Side-chain changes in a minibinder against a bacterial YokE-like PH domain-containing protein

Target, the YokE-like PH domain-containing protein: MTQLDGTVLYESSTTRLNQGNRYALYGDRIELSCKFFFCKKTFVIFKDDLYSISLHKPPVVRTTWWALKLDLADLSDHVGLHRKRGIFKELRFTPDNPDEFVATVNRILELP

Starting binder, 80 residues: NHRKLSKKEKRMARMMMKELLKVMDKHGDISKKEAKKHRKKFEKAIKNSDQKKMIKVMEKAAGPHDEILLYVIAFAKKNQ

Here is the predicted structure of the unmutated complex.
């Protein structure tokens, strides 16, 4: 494996709730580019690292220290991503259209 | 030389550092000696209202574990 596919198949629009973060879907992975004050991180979640992706309502989120909120996820309907690797196995974030984001990921990455 | 931090701002900063060191203890492998050292430096930076130094201390305490630092920032926003 020597190259990443550079074609963005779906990308969320910037909103106040997602704090200008960029959430993008490629043919083989999800990229969550997060900017916090003095910190930046891009989470790259390949298909084989992904357990599931689902919709969540506020305040339905079971808040634990192992869940990481990437934006103002607790304020509206949002996405929960459960992954196999990393310190935080559950990532919470708010694409501009959470329903569409989840549906598109399930379709493109062919999740069960 | 620094803008004086309000009482509320200092309280939030202390809460952030406490949570950072708690998570580092559970996940990030920090010794008791290292944790005490970082807490001491952080408290000094708070007393001087030195926000740049406060950020530096938090970054150093988190080491390579930037996910923990992001968590602490999100934690603080939730508890404002």
């Amino acid at each position: 494996m020597t190259q990443l596919d550079g074609t963005v198949l779906y990308e969320s629009s910037t909103t106040r709730l997602n704090q200008g973060n960029r959430y993008a879907l490629y043919g083989d992975r999800i990229e969550l580019s997060c900017k916090f004050f003095f910190c930046k991180k891009t989470f790259v979640i390949f298909k084989d690292d992904l357990y599931s992706i689902s919709l969540h309502k506020p305040p339905v989120v079971r808040t634990t220290w192992w869940a990481l909120k990437l934006d103002l996820a607790d304020l509206s309907d949002h996405v929960g991503l459960h992954r196999k690797r990393g310190i935080f196995k559950e990532l919470r974030f708010t694409p501009d259209n959470p329903d569409e984001f989840v549906a598109t990921v399930n379709r493109i990455l062919e999740l069960p | 030389n620094h803008r004086k931090l309000s009482k509320k701002e200092k309280r939030m900063a202390r809460m952030m550092m406490k949570e950072l060191l708690k998570v580092m203890d559970k996940h990030g492998d920090i010794s008791k000696k290292e944790a005490k050292k970082h807490r001491k430096k952080f408290e000094k930076a708070i007393k001087n209202s030195d926000q740049k130094k406060m950020i530096k201390v938090m970054e150093k305490a988190a080491g390579p574990h930037d996910e923990i630092l992001l968590y602490v920032i999100a934690f603080a926003k939730k508890n404002q």

The site combined the target's exposed Phe36, Phe37 and Phe38, a strand carrying Lys41 and Phe43, and a loop bearing Ile87 and Phe88, with Arg83 and Lys69 adding positive charge. The helical binder met it mainly through helix 4. All effects described here come from computed structures assessed at the interface, so neither structures nor outcomes were measured. Every change was made to the binder, and each round was compared with the best design so far, called the working design.

1. The first round paired p.His65Tyr, in the loop before helix 4, with p.Ile68Tyr, in that helix. Both original residues rested against target Ile87. By prediction, the pair was likely a setback. The variant could not be placed reliably on the target. Two bulky rings may have crowded the Ile87 loop, though neither was tested alone.

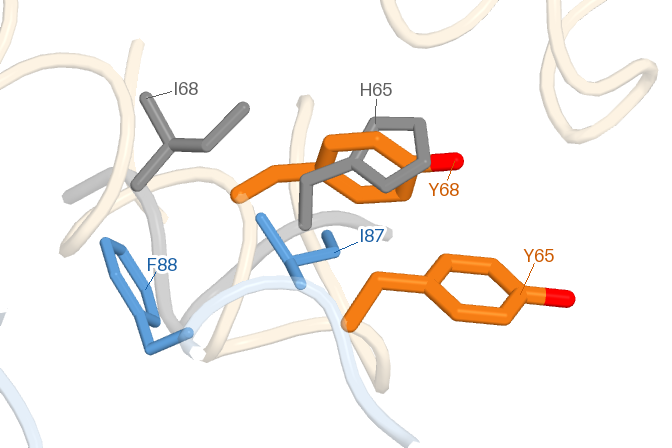
The changes p.His65Tyr and p.Ile68Tyr near target Ile87 and Phe88, with old side chains gray, new ones orange and target residues blue. Each close-up shows one of several predicted models, with close polar atoms joined by dashes; the text goes by what most predictions agree on, which may be fewer bonds.

2. Next, p.Ile68Leu alone altered the same contact with target Ile87. Modelling suggested it might render the binder less potent than the working design. No dependable binding position emerged. Leucine is about as large and hydrophobic as isoleucine but branches differently, so shape probably mattered in this setting.

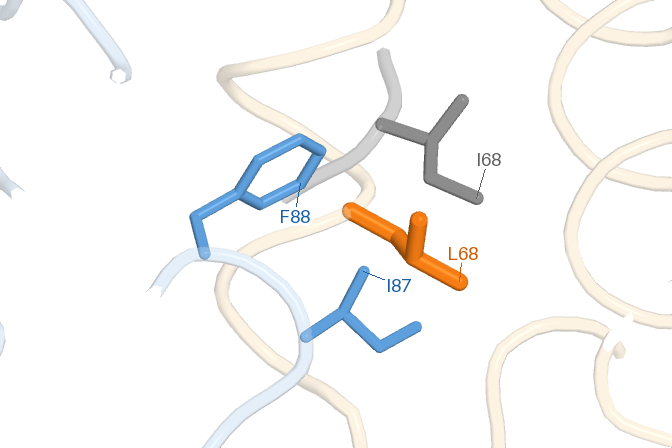
The change p.Ile68Leu beside target Ile87 and Phe88.

3. The change p.Asp29Leu replaced a loop residue with no lasting target contact. Swapping it in was predicted to leave a stronger binder, and it entered the working design. Leu29 only grazed target Ile87. A nonpolar side chain may have made a better neighbour for that hydrophobic loop than a carboxylate, but so light a contact explained little.

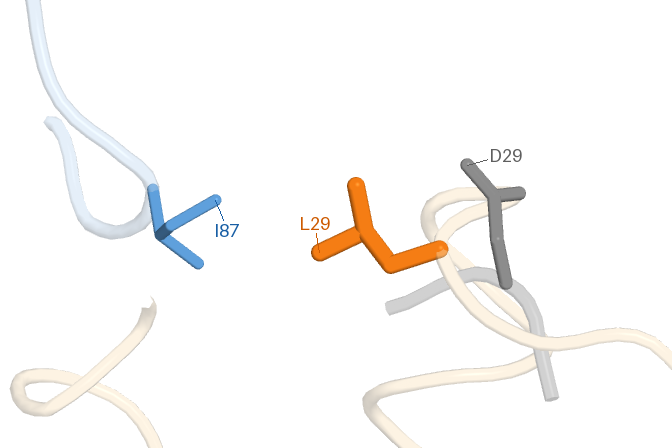
The change p.Asp29Leu beside target Ile87.

4. This round combined p.His38Tyr in helix 2 with p.Asp66Glu and p.Tyr71Phe in helix 4. His38 had no regular partner, Asp66 lay against target Lys41 and formed a salt bridge with it, and Tyr71 touched target Phe88. With all three applied, predicted binding was reduced. Tyr38 stayed out of contact, Glu66 kept the bridge without the packing, and Phe71 reached target Trp65 as well as Phe88. Binder Leu69 picked up target Phe38, while binder Glu67 lost target Lys41. Looser packing around that lysine may have outweighed the gains.

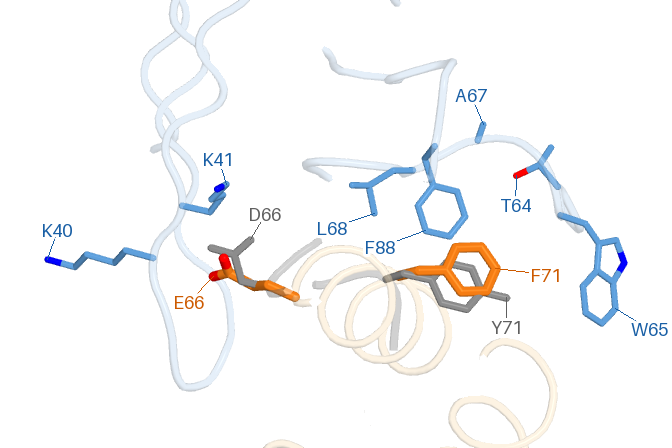
The changes p.Tyr71Phe and p.Asp66Glu with target Lys41, Trp65 and Phe88.

5. Both p.Asp66Gln and p.Phe75Tyr fell in helix 4, where Asp66 paired with target Lys41 and Phe75 made no consistent contact. The pair was worth a look because it impaired modelled binding. The complex had no trustworthy arrangement. Neutral glutamine cannot form a salt bridge, a plausible cost, although the tyrosine could also have contributed.

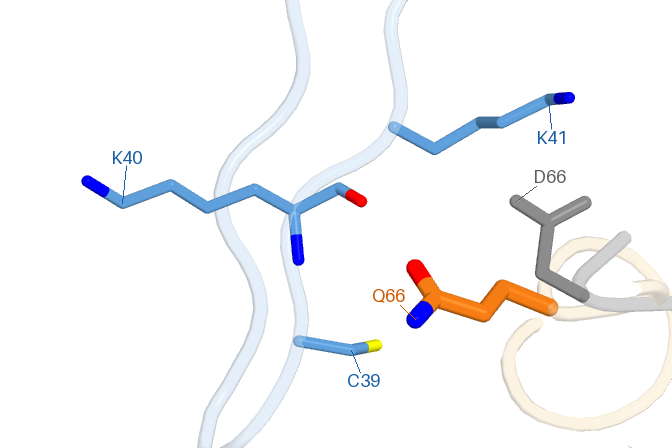
The change p.Asp66Gln near target Cys39, Lys40 and Lys41.

6. The change p.Lys77Glu reversed a charge late in helix 4, where the lysine just brushed target Gln19. It was likely a large setback for predicted binding. The binder found no well-defined position. The faint original contact did not account for so large a loss, but this spot apparently tolerated an acid poorly.

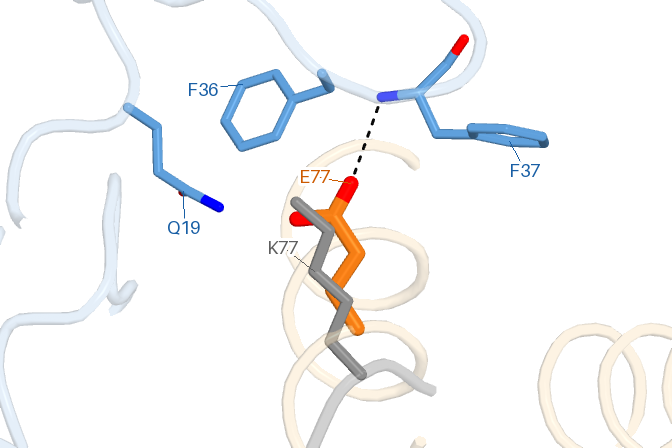
The change p.Lys77Glu near target Gln19, Phe36 and Phe37.

7. In mid-helix 4, p.Leu70Val came with p.Ala74Leu. Binder Leu70 nestled among target Phe36, Lys41, Phe43 and Leu68, while Ala74 lightly touched target Phe36 and Lys69. The model indicated that the pair might render the binder far less potent. Its placement was uncertain. Valine is shorter and less suited to helices, and leucine may not have fitted where alanine had, so either could have unseated the helix.

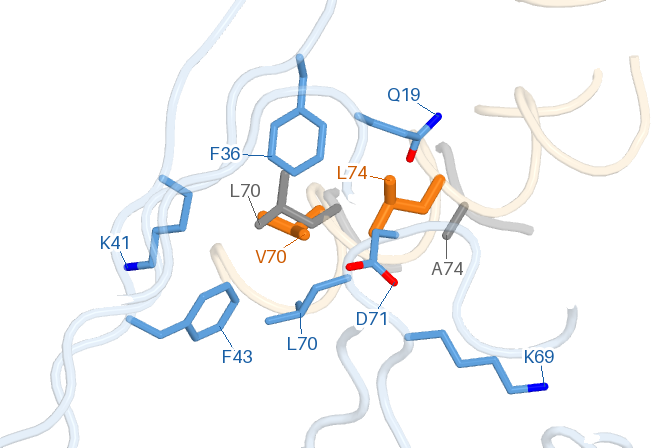
The changes p.Leu70Val and p.Ala74Leu among target Phe36, Lys41, Phe43 and Lys69.

8. Here p.Ile55Tyr in helix 3 joined p.Asp66Glu. Ile55 had leaned on target Phe38, and Asp66 on target Lys41. Swapping in both was expected to leave a weaker binder. No reliable contacts could be read. Tyrosine may have been too bulky beside target Phe38, or the longer acid may have packed less well, as in round 4.

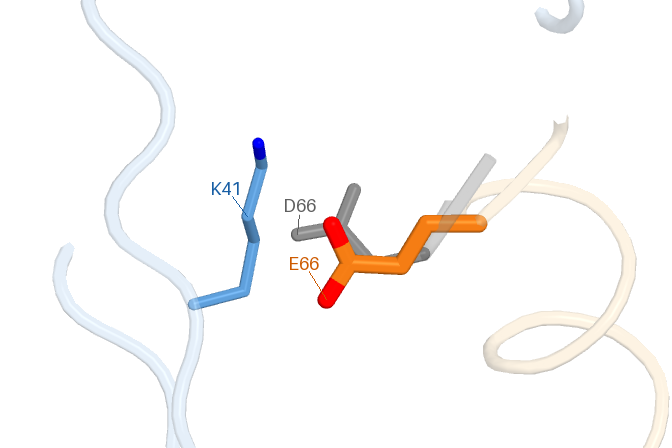
The change p.Asp66Glu beside target Lys41.

9. The neighbouring changes p.Leu69Tyr and p.Leu70Ile altered helix 4, where Leu69 touched target Cys39 and Leu70 met target Phe36, Lys41, Phe43 and Leu68. With both applied, computed binding was reduced. The binder's position was left unresolved. Isoleucine, like valine in round 7, branches next to the backbone, hinting that position 70 preferred leucine's shape, though both tests included another change.

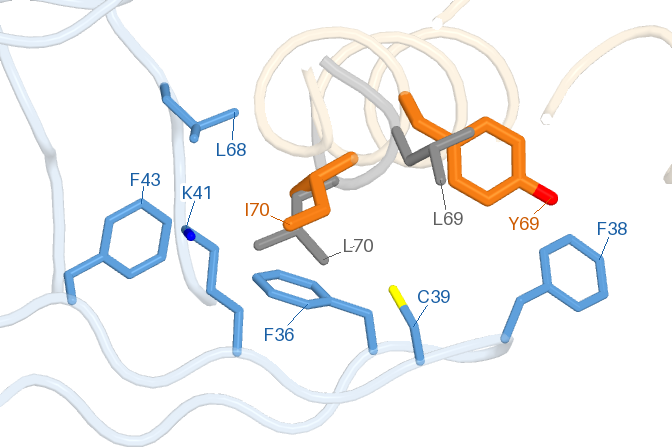
The changes p.Leu69Tyr and p.Leu70Ile with target Phe36, Cys39, Lys41 and Phe43.

10. Two charges in helix 4 were reversed by p.Glu67Arg and p.Lys77Asp. Glu67 formed a salt bridge to target Arg83, hydrogen-bonded to the backbone of target Ile87 and Phe88, and lay against target Lys41, Phe43 and Phe88. Lys77 skimmed target Gln19. The pair was instructive because it greatly impaired predicted binding. No convincing complex formed. Arginine would probably repel target Arg83 and could not accept those hydrogen bonds, while Asp77 echoed the acid of round 6.

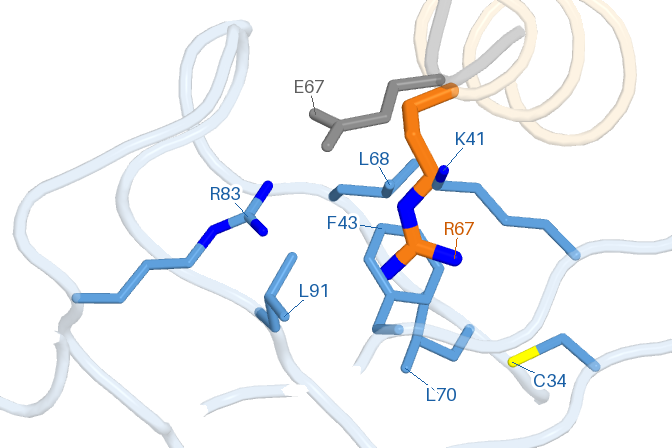
The change p.Glu67Arg, laid onto the earlier design's pose, near target Lys41, Phe43 and Arg83.

11. The changes p.Lys77Leu and p.Lys78Ala removed two charges near the end of helix 4. Lys77 had scarcely reached target Gln19. Lys78 bridged to target Asp74, but also pressed against target Arg62 and sat near target Lys69, both positive. By prediction, the pair was likely an improvement, and both were carried forward. Leu77 settled against target Phe36, Phe37 and Leu72, and Ala78 grazed target Arg62 and Leu72. Binder Met12 and Ile73 gained target Phe37, and binder Glu59 gained target Phe38, though binder Glu67 lost its hydrogen bond to target Phe88. Relief of repulsion, added packing or both could have helped.

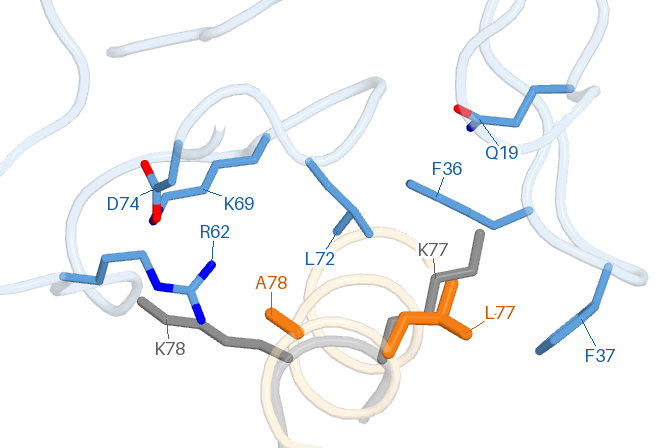
The changes p.Lys77Leu and p.Lys78Ala with target Phe36, Phe37, Arg62, Lys69, Leu72 and Asp74.

12. Next, p.Ile55Ala trimmed the side chain on target Phe38, and p.Ala78Lys restored lysine where alanine had brushed target Arg62 and Leu72. Modelling suggested these might render the binder far less potent than the working design. Ala55 still met target Phe38, but Lys78 had no stable partner. The binder shifted, bringing its Leu5 and Glu9 onto target Phe37 and its Met12 onto target Phe36. Its Glu59, Glu67 and Leu69 lost target Phe38, Lys41 and Cys39, respectively. This round alone could not separate the returning charge from the shift.

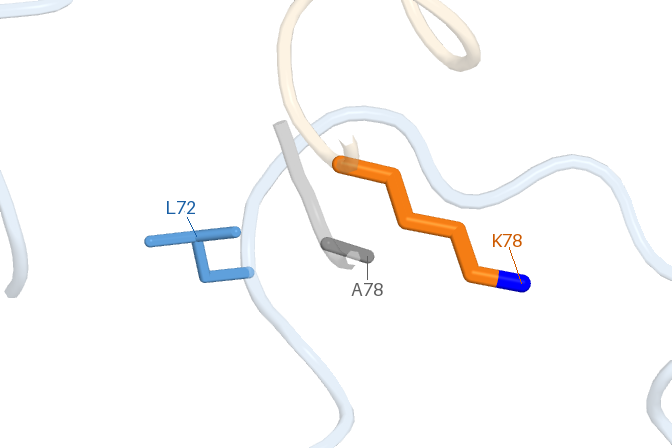
The change p.Ala78Lys near target Leu72.

13. This round brought together p.Lys52Asp, p.Asp66Glu and p.Ile68Leu. Lys52 in helix 3 had no persistent contact, Asp66 engaged target Lys41, and Ile68 touched target Ile87. Swapping in the three was predicted to leave a much weaker binder. It could not be positioned with confidence. Glu66 and Leu68 had each appeared in earlier setbacks, but the loss could not be assigned to one change.

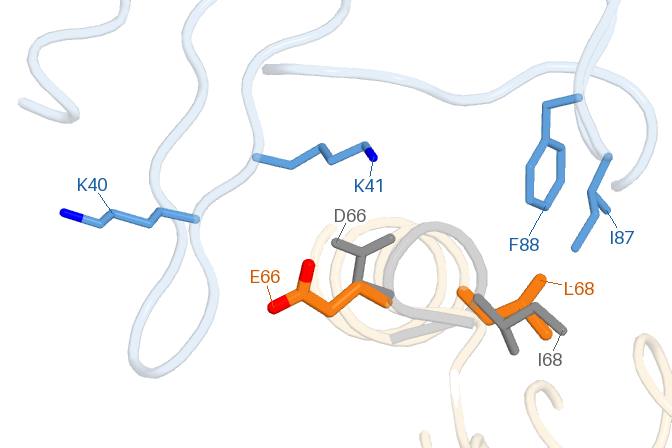
The changes p.Asp66Glu and p.Ile68Leu with target Lys40, Lys41, Ile87 and Phe88.

14. The change p.His27Trp in helix 1 accompanied p.Glu67Ile and p.Tyr71Ile. His27 skimmed target Ile87, Glu67 held target Arg83 and the Ile87 backbone, and Tyr71 lay against target Thr64, Trp65 and Phe88. With these applied, predicted binding was sharply reduced. No credible arrangement emerged. As in round 10, losing the carboxylate at position 67 was a reasonable suspect, though the altered aromatic packing may also have hurt.

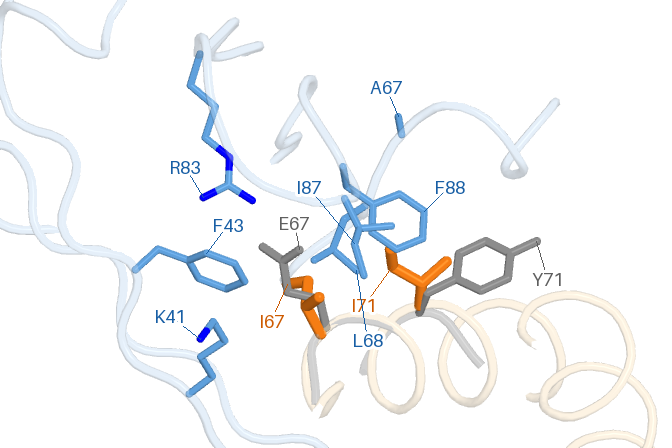
The changes p.Glu67Ile and p.Tyr71Ile, laid onto the earlier design's pose, near target Arg83, Ile87 and Phe88.

15. Now p.Ala78Lys was tried alone, replacing the alanine that lightly touched target Arg62 and Leu72. It deserved attention because it severely impaired modelled binding by itself. Lys78 regained its salt bridge to target Asp74, and binder Glu67 its hydrogen bond to target Phe88, yet the lysine again sat near target Lys69. Accommodating a long, positive side chain there apparently cost more than the bridge returned. This pointed to Ala78 as a major source of the gain in round 11.

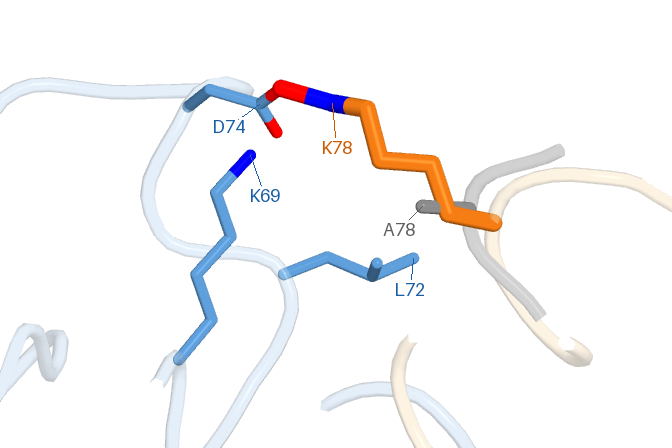
The change p.Ala78Lys with target Lys69, Leu72 and Asp74.

16. This round combined p.Ile55Ala, p.Ile68Leu and p.Leu77Lys. Ile55 had touched target Phe38, Ile68 target Ile87, and Leu77 target Phe36, Phe37 and Leu72. By prediction, the set was likely a large improvement, and it became the working design. Lys77 hydrogen-bonded to target Asn21 and the backbone of target Gln19 and Lys35, while lying along target Gln19 and Phe36. Leu68 reached both target Ile87 and Phe88, and Ala55 kept target Phe38. The binder shifted, with the same gains and losses elsewhere as in round 12, which suggested that the shared Ala55 allowed the move. The new position may have suited Lys77 and Leu68, the latter unfavourable in round 2, but no single change could be credited.

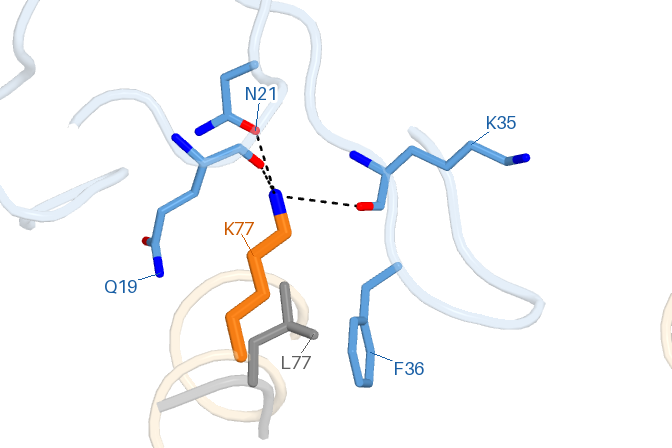
The change p.Leu77Lys, with the old binder laid onto the new pose, near target Gln19, Asn21, Lys35 and Phe36.

17. In helix 3, p.Gln51Val came with p.Ala55Phe. Gln51 had rested on target Phe37 and Phe38, and Ala55 on target Phe38. The model indicated that the pair might render the binder far less potent. Val51 lost contact, while Phe55 still met target Phe38. The binder moved again: its Val23 and Lys26 reached target Trp65, and Val23 also target Phe88, but its Leu5, Glu9 and Met12 left target Phe36 and Phe37. The large ring plausibly prevented the close approach that alanine had allowed.

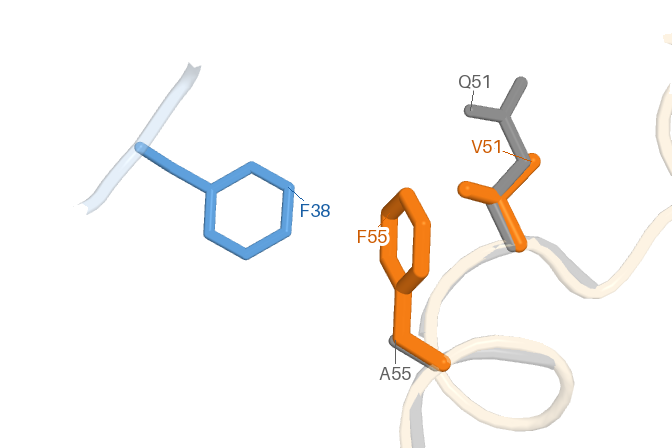
The changes p.Gln51Val and p.Ala55Phe, with the old binder laid onto the new pose, beside target Phe38.

The best design overall came from round 16. It carried p.Asp29Leu, p.Ile55Ala, p.Ile68Leu and p.Lys78Ala, had a confidently modelled interface, and was predicted to bind far better than the start.

Final sequence: NHRKLSKKEKRMARMMMKELLKVMDKHGLISKKEAKKHRKKFEKAIKNSDQKKMAKVMEKAAGPHDELLLYVIAFAKANQ

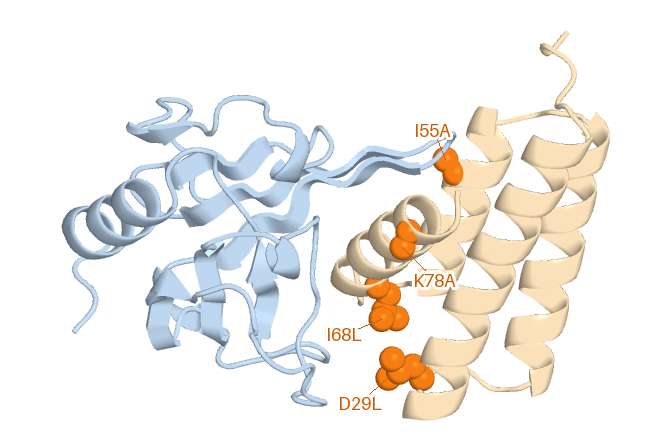
The whole final complex, with the target pale blue, the binder pale orange and side chains that differ from the start as orange spheres.

The predictions favoured a binder whose helix 4 combined hydrophobic packing with a few well-placed charges. Binder Glu67 engaged target Arg83 and the backbone of the Ile87 loop, binder Asp66 paired with target Lys41, and binder Lys77 donated hydrogen bonds around target Gln19, Asn21 and Lys35. Between them, the binder's Leu70, Tyr71 and Ile73 supplied packing. Helices 1 and 3 gathered around target Phe36 to Phe38, using binder Met12, Met16, Gln51, Met54 and Met58. Single changes supported leucine over aspartate at binder position 29 and alanine over lysine at 78, whereas Ala55 and Leu68 were favoured only in combination, alongside Lys77 and Ala78.

In the binder, the predictions argued most directly against lysine at 78 and an acid at 77. With less certainty, because the changes came in groups, they also disfavoured replacing Asp66 or Glu67, putting valine or isoleucine at 70, and placing large aromatic rings at 55 or 68.